# Mutating a nanobody against a Bacillota acyl carrier protein

## The starting design

The target is an acyl carrier protein from Bacillota, and the binder is a 124-residue nanobody. Every structure and binding outcome here is computed rather than measured. Residues are numbered sequentially along each chain, not by an antibody scheme.

Target: MLAKLKEIIASIMKIDVSGITEASRLKEDLKADSLDKINMLMALEEAYDIEMDEDEALAFKTVGDVVEYLAKEL

Starting nanobody: QVQLVESGGGLVQAGDSLTLSCAASGRTDSTKAVGWFRQHPGKEREFVASIRVKNGRTYYADSVKGRFTISRDDVKNMVYLQMNSLKPEDTAVYYCAAMELFIVGGTLYKYSYWGQGTQVTVSS

Computed backbone of the complex, before any changes:
């Protein structure tokens, strides 16, 4: 789960996957804006074949928040 | 391949309305969103609005909420940006963009496709 999620984030943010941890903050550490978060949402929906709530996705603060969400939905 | 052609830009006065059109041909199942970005002189492109192909949900940058509306016509493969209550700070080149996502060999790929841009100038 975490490895696949890190690849998705790295692809969307155009950054090296090796720098991403569950503690990484989406805005402060990875510099994700609202559009980046929506793009991540759509990529996660494609990768996991799920439907995600955009309002919830915009509220994620860390990579760990995303991991926790996916663990509940899968 | 997605091809994007913008139209409808021009010179208007503050308070006017303007509708931008984007002809978005060649979309596939991988095309997940179509939207509008704008670029002010000397600045990077910034997000304006988007519409998800899957469910039609829309998103707006805070600076345009309540004034701009994105919509689509799936029969004509058109995406529109209705811009009301225009301000001089809305002056920019407006770009239509599409995002495609797909998986090959377990790897997720993202491509963004851009139109040529259309100038919107709002005079005071």
């Amino acid at each position: 789960m975490l490895a696949k999620l890190k690849e998705i984030i790295a692809s969307i943010m155009k950054i090296d996957v090796s720098g991403i941890t569950e503690a990484s903050r989406l805005k402060e550490d990875l510099k994700a804006d609202s559009l980046d978060k929506i793009n991540m949402l759509m990529a996660l929906e494609e990768a996991y074949d799920i439907e995600m709530d955009e309002d919830e996705a915009l509220a994620f603060k860390t990579v760990g928040d995303v991991v926790e969400y996916l663990a509940k939905e899968l | 391949q997605v091809q994007l052609v913008e139209s409808g830009g021009g010179l208007v006065q503050a308070g006017d309305s303007l509708t931008l059109s984007c002809a978005a041909s060649g979309r596939t199942d991988s095309t997940k969103a179509v939207g509008w970005f704008r670029q002010h002189p000397g600045k990077e492109r910034e997000f304006v609005a988007s519409i998800r192909v899957k469910n039609g949900r829309t998103y707006y940058a805070d600076s345009v909420k309540g004034r701009f509306t994105i919509s689509r016509d799936d029969v004509k493969n058109m995406v529109y940006l209705q811009m009301n209550s225009l301000k001089p700070e809305d002056t920019a080149v407006y770009y239509c963009a599409a995002m495609e996502l797909f998986i090959v060999g377990g790897t997720l790929y993202k491509y963004s496709y851009w139109g040529q841009g259309t100038q919107v100038t709002v005079s005071s």

The nanobody sits mainly on helices. Its framework residues Phe37 and Phe47 rest against target Leu35. In CDR1, Ala33 touches target Met42 and Lys32 forms a salt bridge with target Glu46. In CDR2, Arg52 pairs with target Glu45 and Glu54, the latter also engaged by binder Arg57 and Tyr59. CDR3 lays Met99, Leu101, Ile103 and Leu108 across a patch that includes target Ile8, Met42, Ala43 and Ala47.

## Leu101 to Val

The Leu101 to Val variant shows reduced predicted binding. Leucine lies against target Met42 and Ala43, and valine is a carbon shorter. It may fit less snugly, but the model finds no reliable pose to confirm this. The starting design remains the current lead.

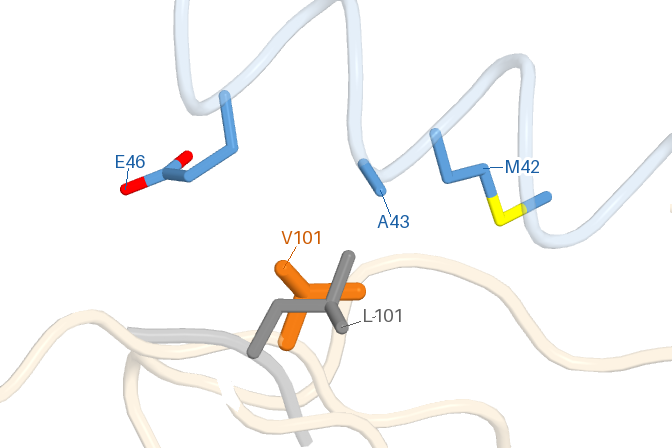
Leu101 to Val beside target Met42, Ala43 and Glu46, with the old side chain gray, the new one orange and target residues blue. These views use one predicted model apiece and draw its polar contacts as dashes; the text goes by what most predictions agree on, which may be fewer bonds.

## Arg52 to Leu, Leu101 to Tyr, Leu108 to Phe

Together, these mutations make for a worse predicted binder, with no dependable pose. Leucine cannot replace Arg52's salt bridges to target Glu45 and Glu54, and both CDR3 leucines become bulkier rings. Lost charge or crowding could be responsible, and all three are dropped.

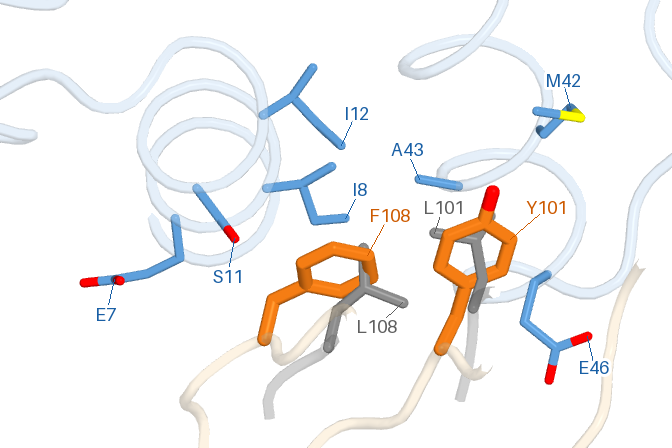
Leu101 to Tyr and Leu108 to Phe near target Ile8, Ile12, Met42 and Ala43.

## Arg57 to His

Arg57 to His strengthens the modelled interaction. Histidine stays against target Glu54, trading a salt bridge for a hydrogen bond. Nearby, binder Asn55 gains a hydrogen bond to that glutamate, and binder Lys54 gains salt bridges to target Glu45 and Glu51. The shorter side chain may let CDR2 settle better on this acidic patch. This variant becomes the current lead.

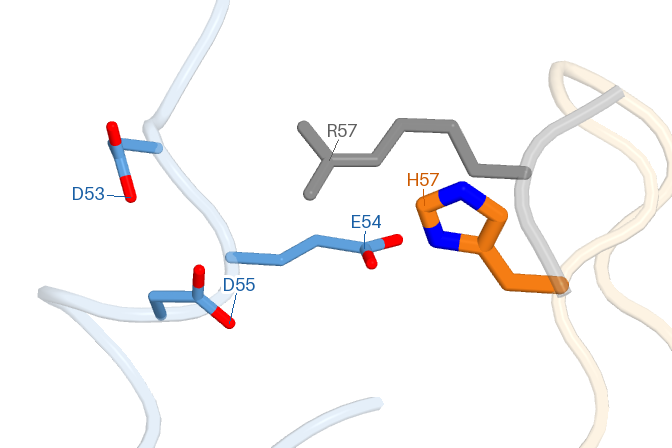
Arg57 to His beside target Asp53, Glu54 and Asp55.

## Ile103 to Tyr

The Ile103 to Tyr variant shows essentially unchanged predicted binding. The ring keeps isoleucine's contacts with target Glu46 and Ala47 and extends to Lys4, while binder Lys54 loses its salt bridge to target Glu51. Gain and loss may cancel. The current lead keeps Ile103.

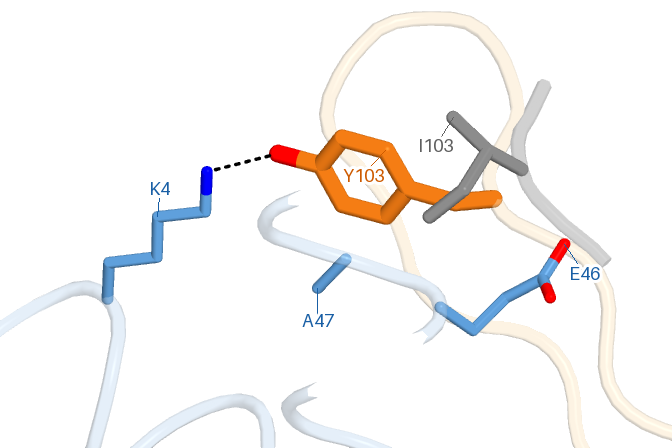
Ile103 to Tyr beside target Lys4, Glu46 and Ala47.

## Leu101 to Val, with His57

On the His57 background, Leu101 to Val makes for a worse predicted binder. Valine touches target Ala43 and Glu46 but lacks leucine's contact with Met42. Binder Lys54 also lets go of target Glu51, and binder Leu108 of Glu46. Thinner packing in this setting is a plausible cause, and Leu101 stays.

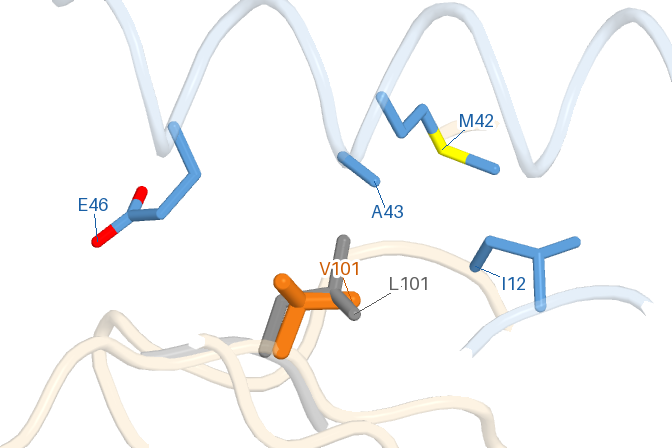
Leu101 to Val among target Ile12, Met42, Ala43 and Glu46.

## Phe102 to Trp, Leu108 to Ile

This pair greatly weakens the computed interaction. Either ring at binder position 102 only grazes target Glu46. Leu108 spans target Ile8, Ala43 and Glu46, whereas isoleucine, branching closer to the backbone, keeps only Ile8. That suggests shape matters at 108, though the tryptophan may also contribute. Neither mutation is kept.

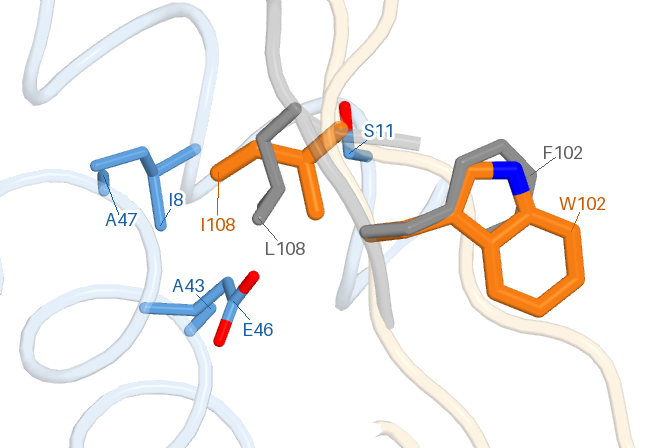
Phe102 to Trp and Leu108 to Ile near target Ile8, Ala43 and Glu46.

## Arg52 to Val, Tyr59 to Lys

This variant shows sharply reduced predicted binding, and its placement is uncertain. Valine has neither the charge to pair with target Glu45 and Glu54 nor arginine's long stem, which lies on Met42. Lysine puts a charge where Tyr59 meets the hydrophobic target Ile38. Either could be costly, and both are discarded.

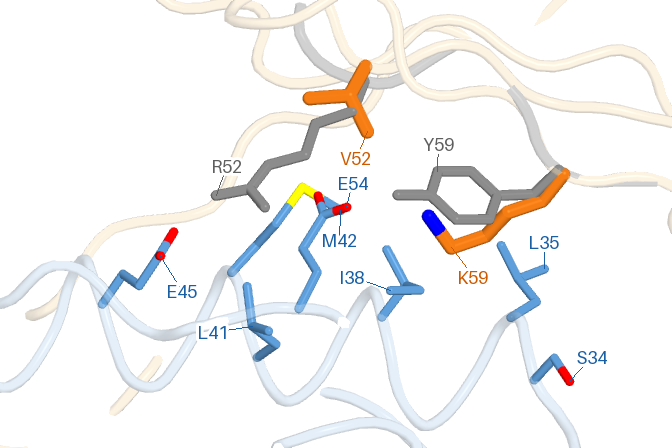
Arg52 to Val and Tyr59 to Lys, laid onto the earlier design's pose near target Ile38, Met42, Glu45 and Glu54.

## Tyr59 to Glu, Leu108 to Arg

These two mutations make for a far worse predicted binder, without a trustworthy pose. Glutamate replaces a hydrogen-bond donor to target Glu54 with a like charge, and arginine replaces a leucine lying on target Ile8 and Ala43. Repulsion and charge burial are both possible explanations. The current lead is unchanged.

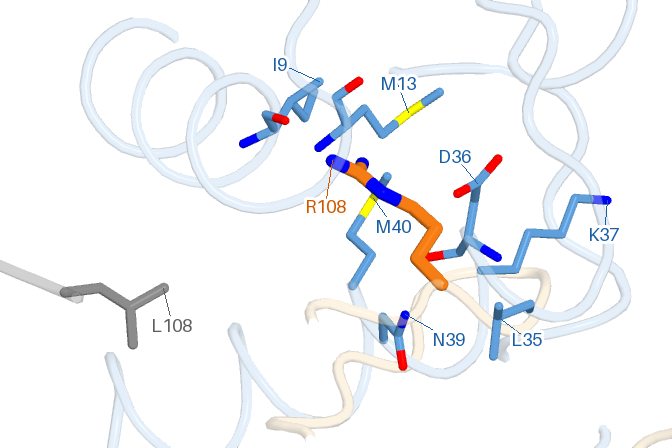
Leu108 to Arg, laid onto the earlier design's pose with target Ile9, Met13, Leu35, Asn39 and Met40.

## Lys110 to Asn

Lys110 to Asn severely weakens the modelled interaction. In the current lead, this CDR3 lysine rests on target Ile12 and hydrogen-bonds to its backbone. The shorter asparagine may fail to hold that edge in this setting, although no convincing pose emerges to test the idea. Lys110 stays.

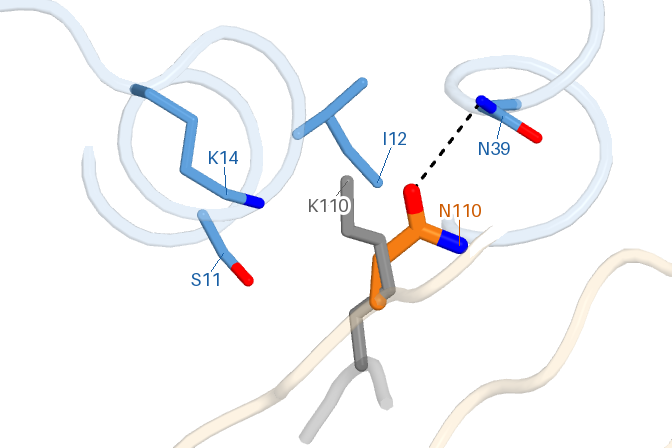
Lys110 to Asn near target Ser11, Ile12, Lys14 and Asn39.

## Leu101 to Tyr

The Leu101 to Tyr variant shows much lower predicted binding. Tyrosine keeps the contacts with target Met42 and Ala43, adds Ile12 and Glu46, and hydrogen-bonds to Asn39, while binder Met99 loses touch with Asn39. The added contacts do not explain the drop; perhaps the ring crowds a site suited to something smaller. It is not carried forward.

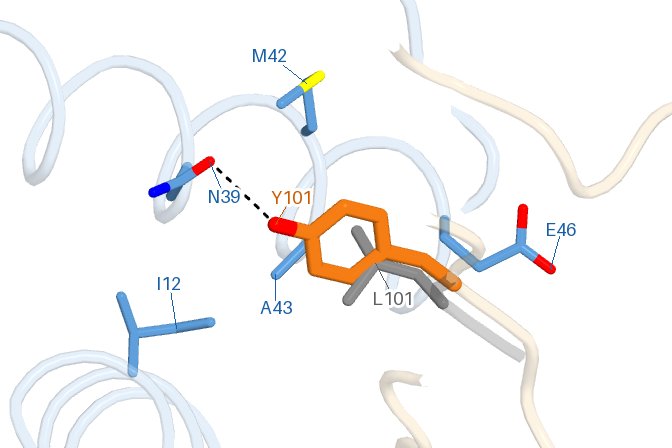
Leu101 to Tyr among target Ile12, Asn39, Met42, Ala43 and Glu46.

## Lys32 to Arg, Arg52 to Lys, Tyr59 to Ile

This combination makes for a much worse predicted binder that the model cannot place reliably. Positive charge is preserved opposite target Glu46, Glu45 and Glu54, but its reach and geometry change, and isoleucine cannot make Tyr59's hydrogen bond to Glu54. Charge alone may be insufficient, though the effects cannot be separated. All three are dropped.

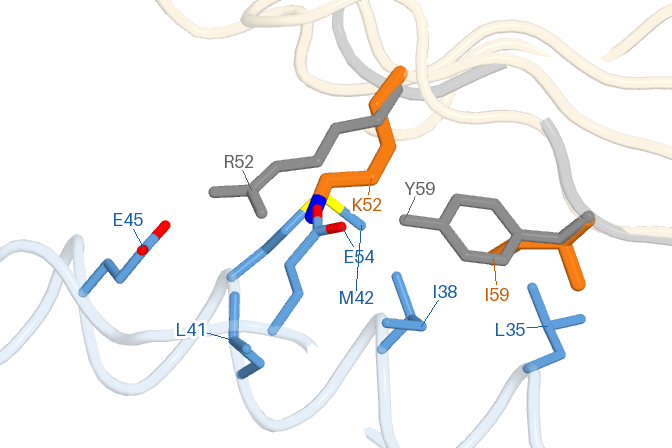
Arg52 to Lys and Tyr59 to Ile, laid onto the earlier design's pose near target Ile38, Met42, Glu45 and Glu54.

## Met99 to Phe, Lys110 to Asn, Ser112 to Tyr

Together, these CDR3 mutations strengthen the predicted interaction. Phe99 covers target Asn39 and Met42, as methionine does. Asn110 stays against target Ile12, but hydrogen-bonds to the side chain and backbone of Ser11 instead. Tyr112 reaches a hydrogen bond with target Asn39, where serine has no stable contact, and binder Leu101 picks up target Glu46.

Since Asn110 alone fares badly on the same background, one or both aromatics presumably support it or outweigh its cost. This variant becomes the current lead.

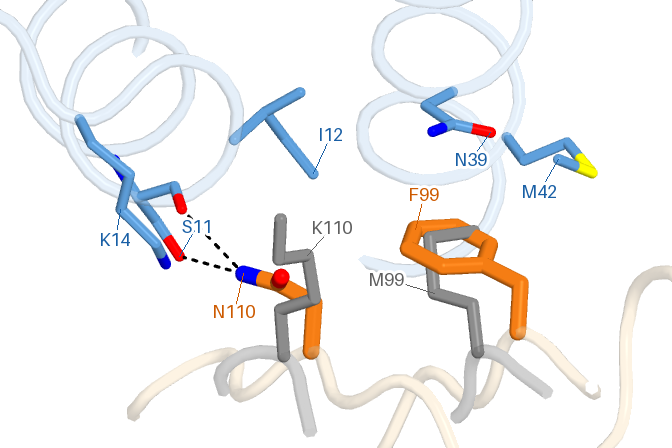
Met99 to Phe and Lys110 to Asn beside target Ser11, Ile12, Asn39 and Met42.

## Lys54 to Arg, Leu101 to Lys

This variant shows greatly reduced predicted binding, with an unresolved pose. Arginine could in principle keep binder Lys54's salt bridges to target Glu45 and Glu51. Lysine at 101 brings charge against target Met42 and Ala43, which seems the likelier problem even with Glu46 nearby, but neither mutation is tested alone. Both are discarded.

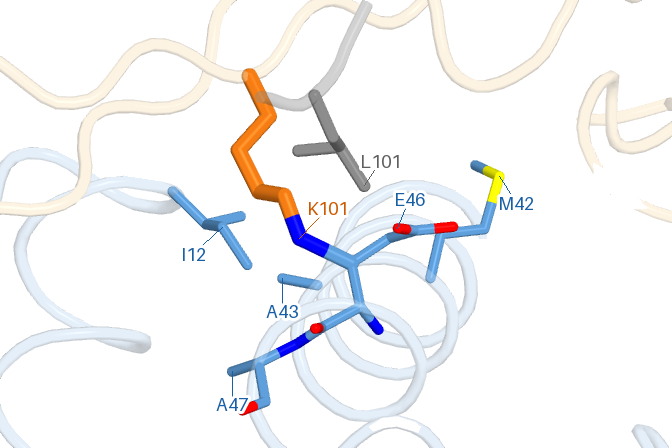
Leu101 to Lys among target Ile12, Met42, Ala43, Glu46 and Ala47.

## Leu101 to Val, Ile103 to Tyr

This pair makes for a better predicted binder. Val101 gives up target Met42 but holds Ala43 and Glu46. Tyr103 reaches target Lys4 and Ala47, where isoleucine in the current lead touches only Glu46. Binder Lys32 now lies against target Met42, Leu108 trades target Glu46 for Ile12, and Asn110 loses its bond to the backbone of target Ser11.

On earlier backgrounds, valine alone is unfavorable and tyrosine about neutral. The smaller and larger side chains may complement each other, or depend on the altered CDR3 around them. Both enter the current lead.

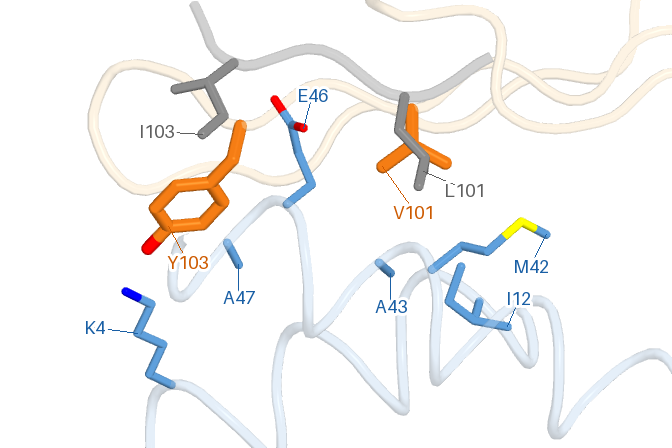
Leu101 to Val and Ile103 to Tyr beside target Lys4, Met42, Ala43, Glu46 and Ala47.

## Tyr59 to Ile, Phe102 to Leu

These mutations strengthen the computed interaction. Ile59 keeps tyrosine's contact with target Ile38 and adds Leu35, while the hydrogen bonds from binder positions 57 and 59 to target Glu54 disappear. Leu102, like phenylalanine, only brushes target Glu46. Better hydrophobic packing at 59 is a reasonable explanation, although Leu102 could act through loop shape. This variant becomes the current lead.

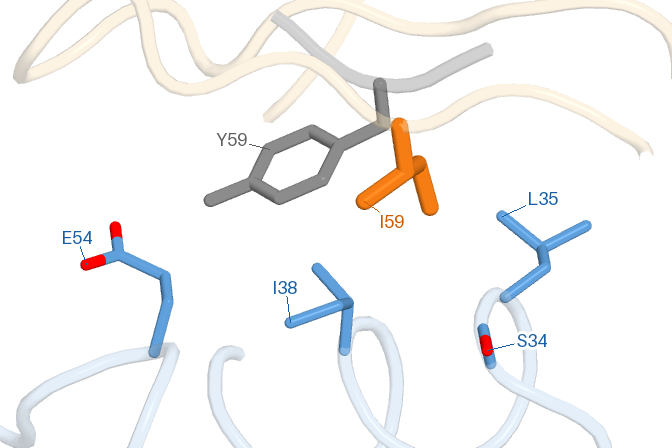
Tyr59 to Ile beside target Ser34, Leu35, Ile38 and Glu54.

## Arg52 to Gly, Leu108 to Val

This variant shows far lower predicted binding. Glycine loses all of Arg52's hold on target Met42, Glu45 and Glu54, and binder Lys54 releases Glu45 too. Val108 retains target Ile8 but falls short of Ile12 and Ala43. Both the charged and the hydrophobic patch lose contacts, so either could drive the decline. Neither mutation is kept.

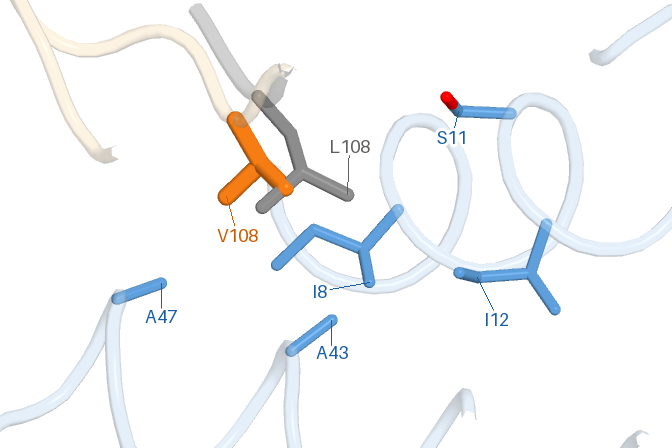
Leu108 to Val near target Ile8, Ser11, Ile12, Ala43 and Ala47.

## Phe99 to Leu, Tyr103 to Val

This pair strongly weakens the modelled interaction. Leu99 keeps target Asn39 but loses Met42, and Val103 keeps target Glu46 but loses Lys4 and Ala47. Binder Lys32 also leaves target Met42, and Leu108 leaves target Ile12. Asn110 regains its bond to the backbone of target Ser11, apparently too little to offset the lost packing. The current lead keeps both aromatics.

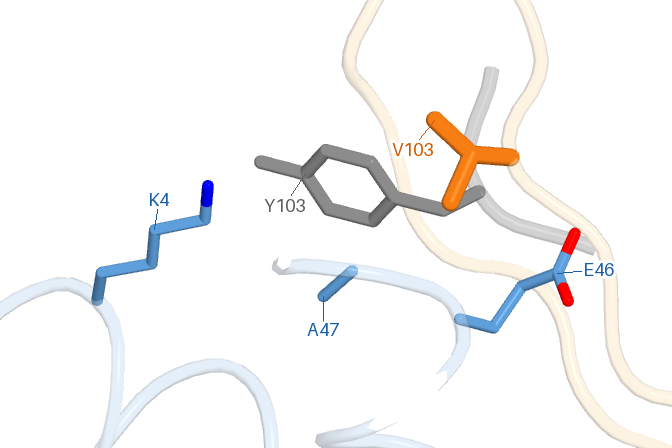
Tyr103 to Val beside target Lys4, Glu46 and Ala47.

## The final design

The best design overall carries His57, Ile59, Phe99, Val101, Leu102, Tyr103, Asn110 and Tyr112. It is predicted to bind far better than the start, and its interface is modelled with confidence.

Final nanobody: QVQLVESGGGLVQAGDSLTLSCAASGRTDSTKAVGWFRQHPGKEREFVASIRVKNGHTIYADSVKGRFTISRDDVKNMVYLQMNSLKPEDTAVYYCAAFEVLYVGGTLYNYYYWGQGTQVTVSS

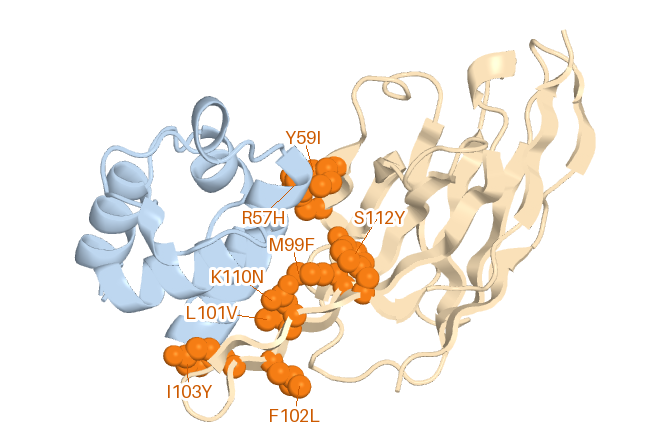
The whole final complex, with the target pale blue, the binder pale orange and side chains that differ from the start as orange spheres.

## What this target wants from a binder

The predictions favor positive charge opposite the target's glutamates: binder Arg52 at Glu45 and Glu54, Lys54 at Glu45 and Glu51, and Lys32 at Glu46. Every variant replacing Arg52 fares worse, though always with other mutations present. More charge is not automatically better, since histidine outperforms arginine at binder position 57.

Along the helices, they favor fitted hydrophobic side chains. Binder Phe37, Phe47 and Ile59 cover target Leu35, Phe99 covers Met42, and Leu108 spans Ile8, Ile12 and Ala43. Binder position 101 suits a compact aliphatic residue: leucine, or valine when accompanied by Tyr103 in the revised CDR3. At the edge, binder Asn110 hydrogen-bonds to target Ser11 and Lys14, and Tyr112 to target Asn39, but that asparagine is favored only in combination.

The modelled results argue against tyrosine at binder position 101 and, less directly, against charge at 59, 101 or 108, shorter reach at 108, and shrinking 99 and 103 together. Extra contacts do not guarantee a better prediction, and a mutation that is unfavorable alone can belong in a favorable combination.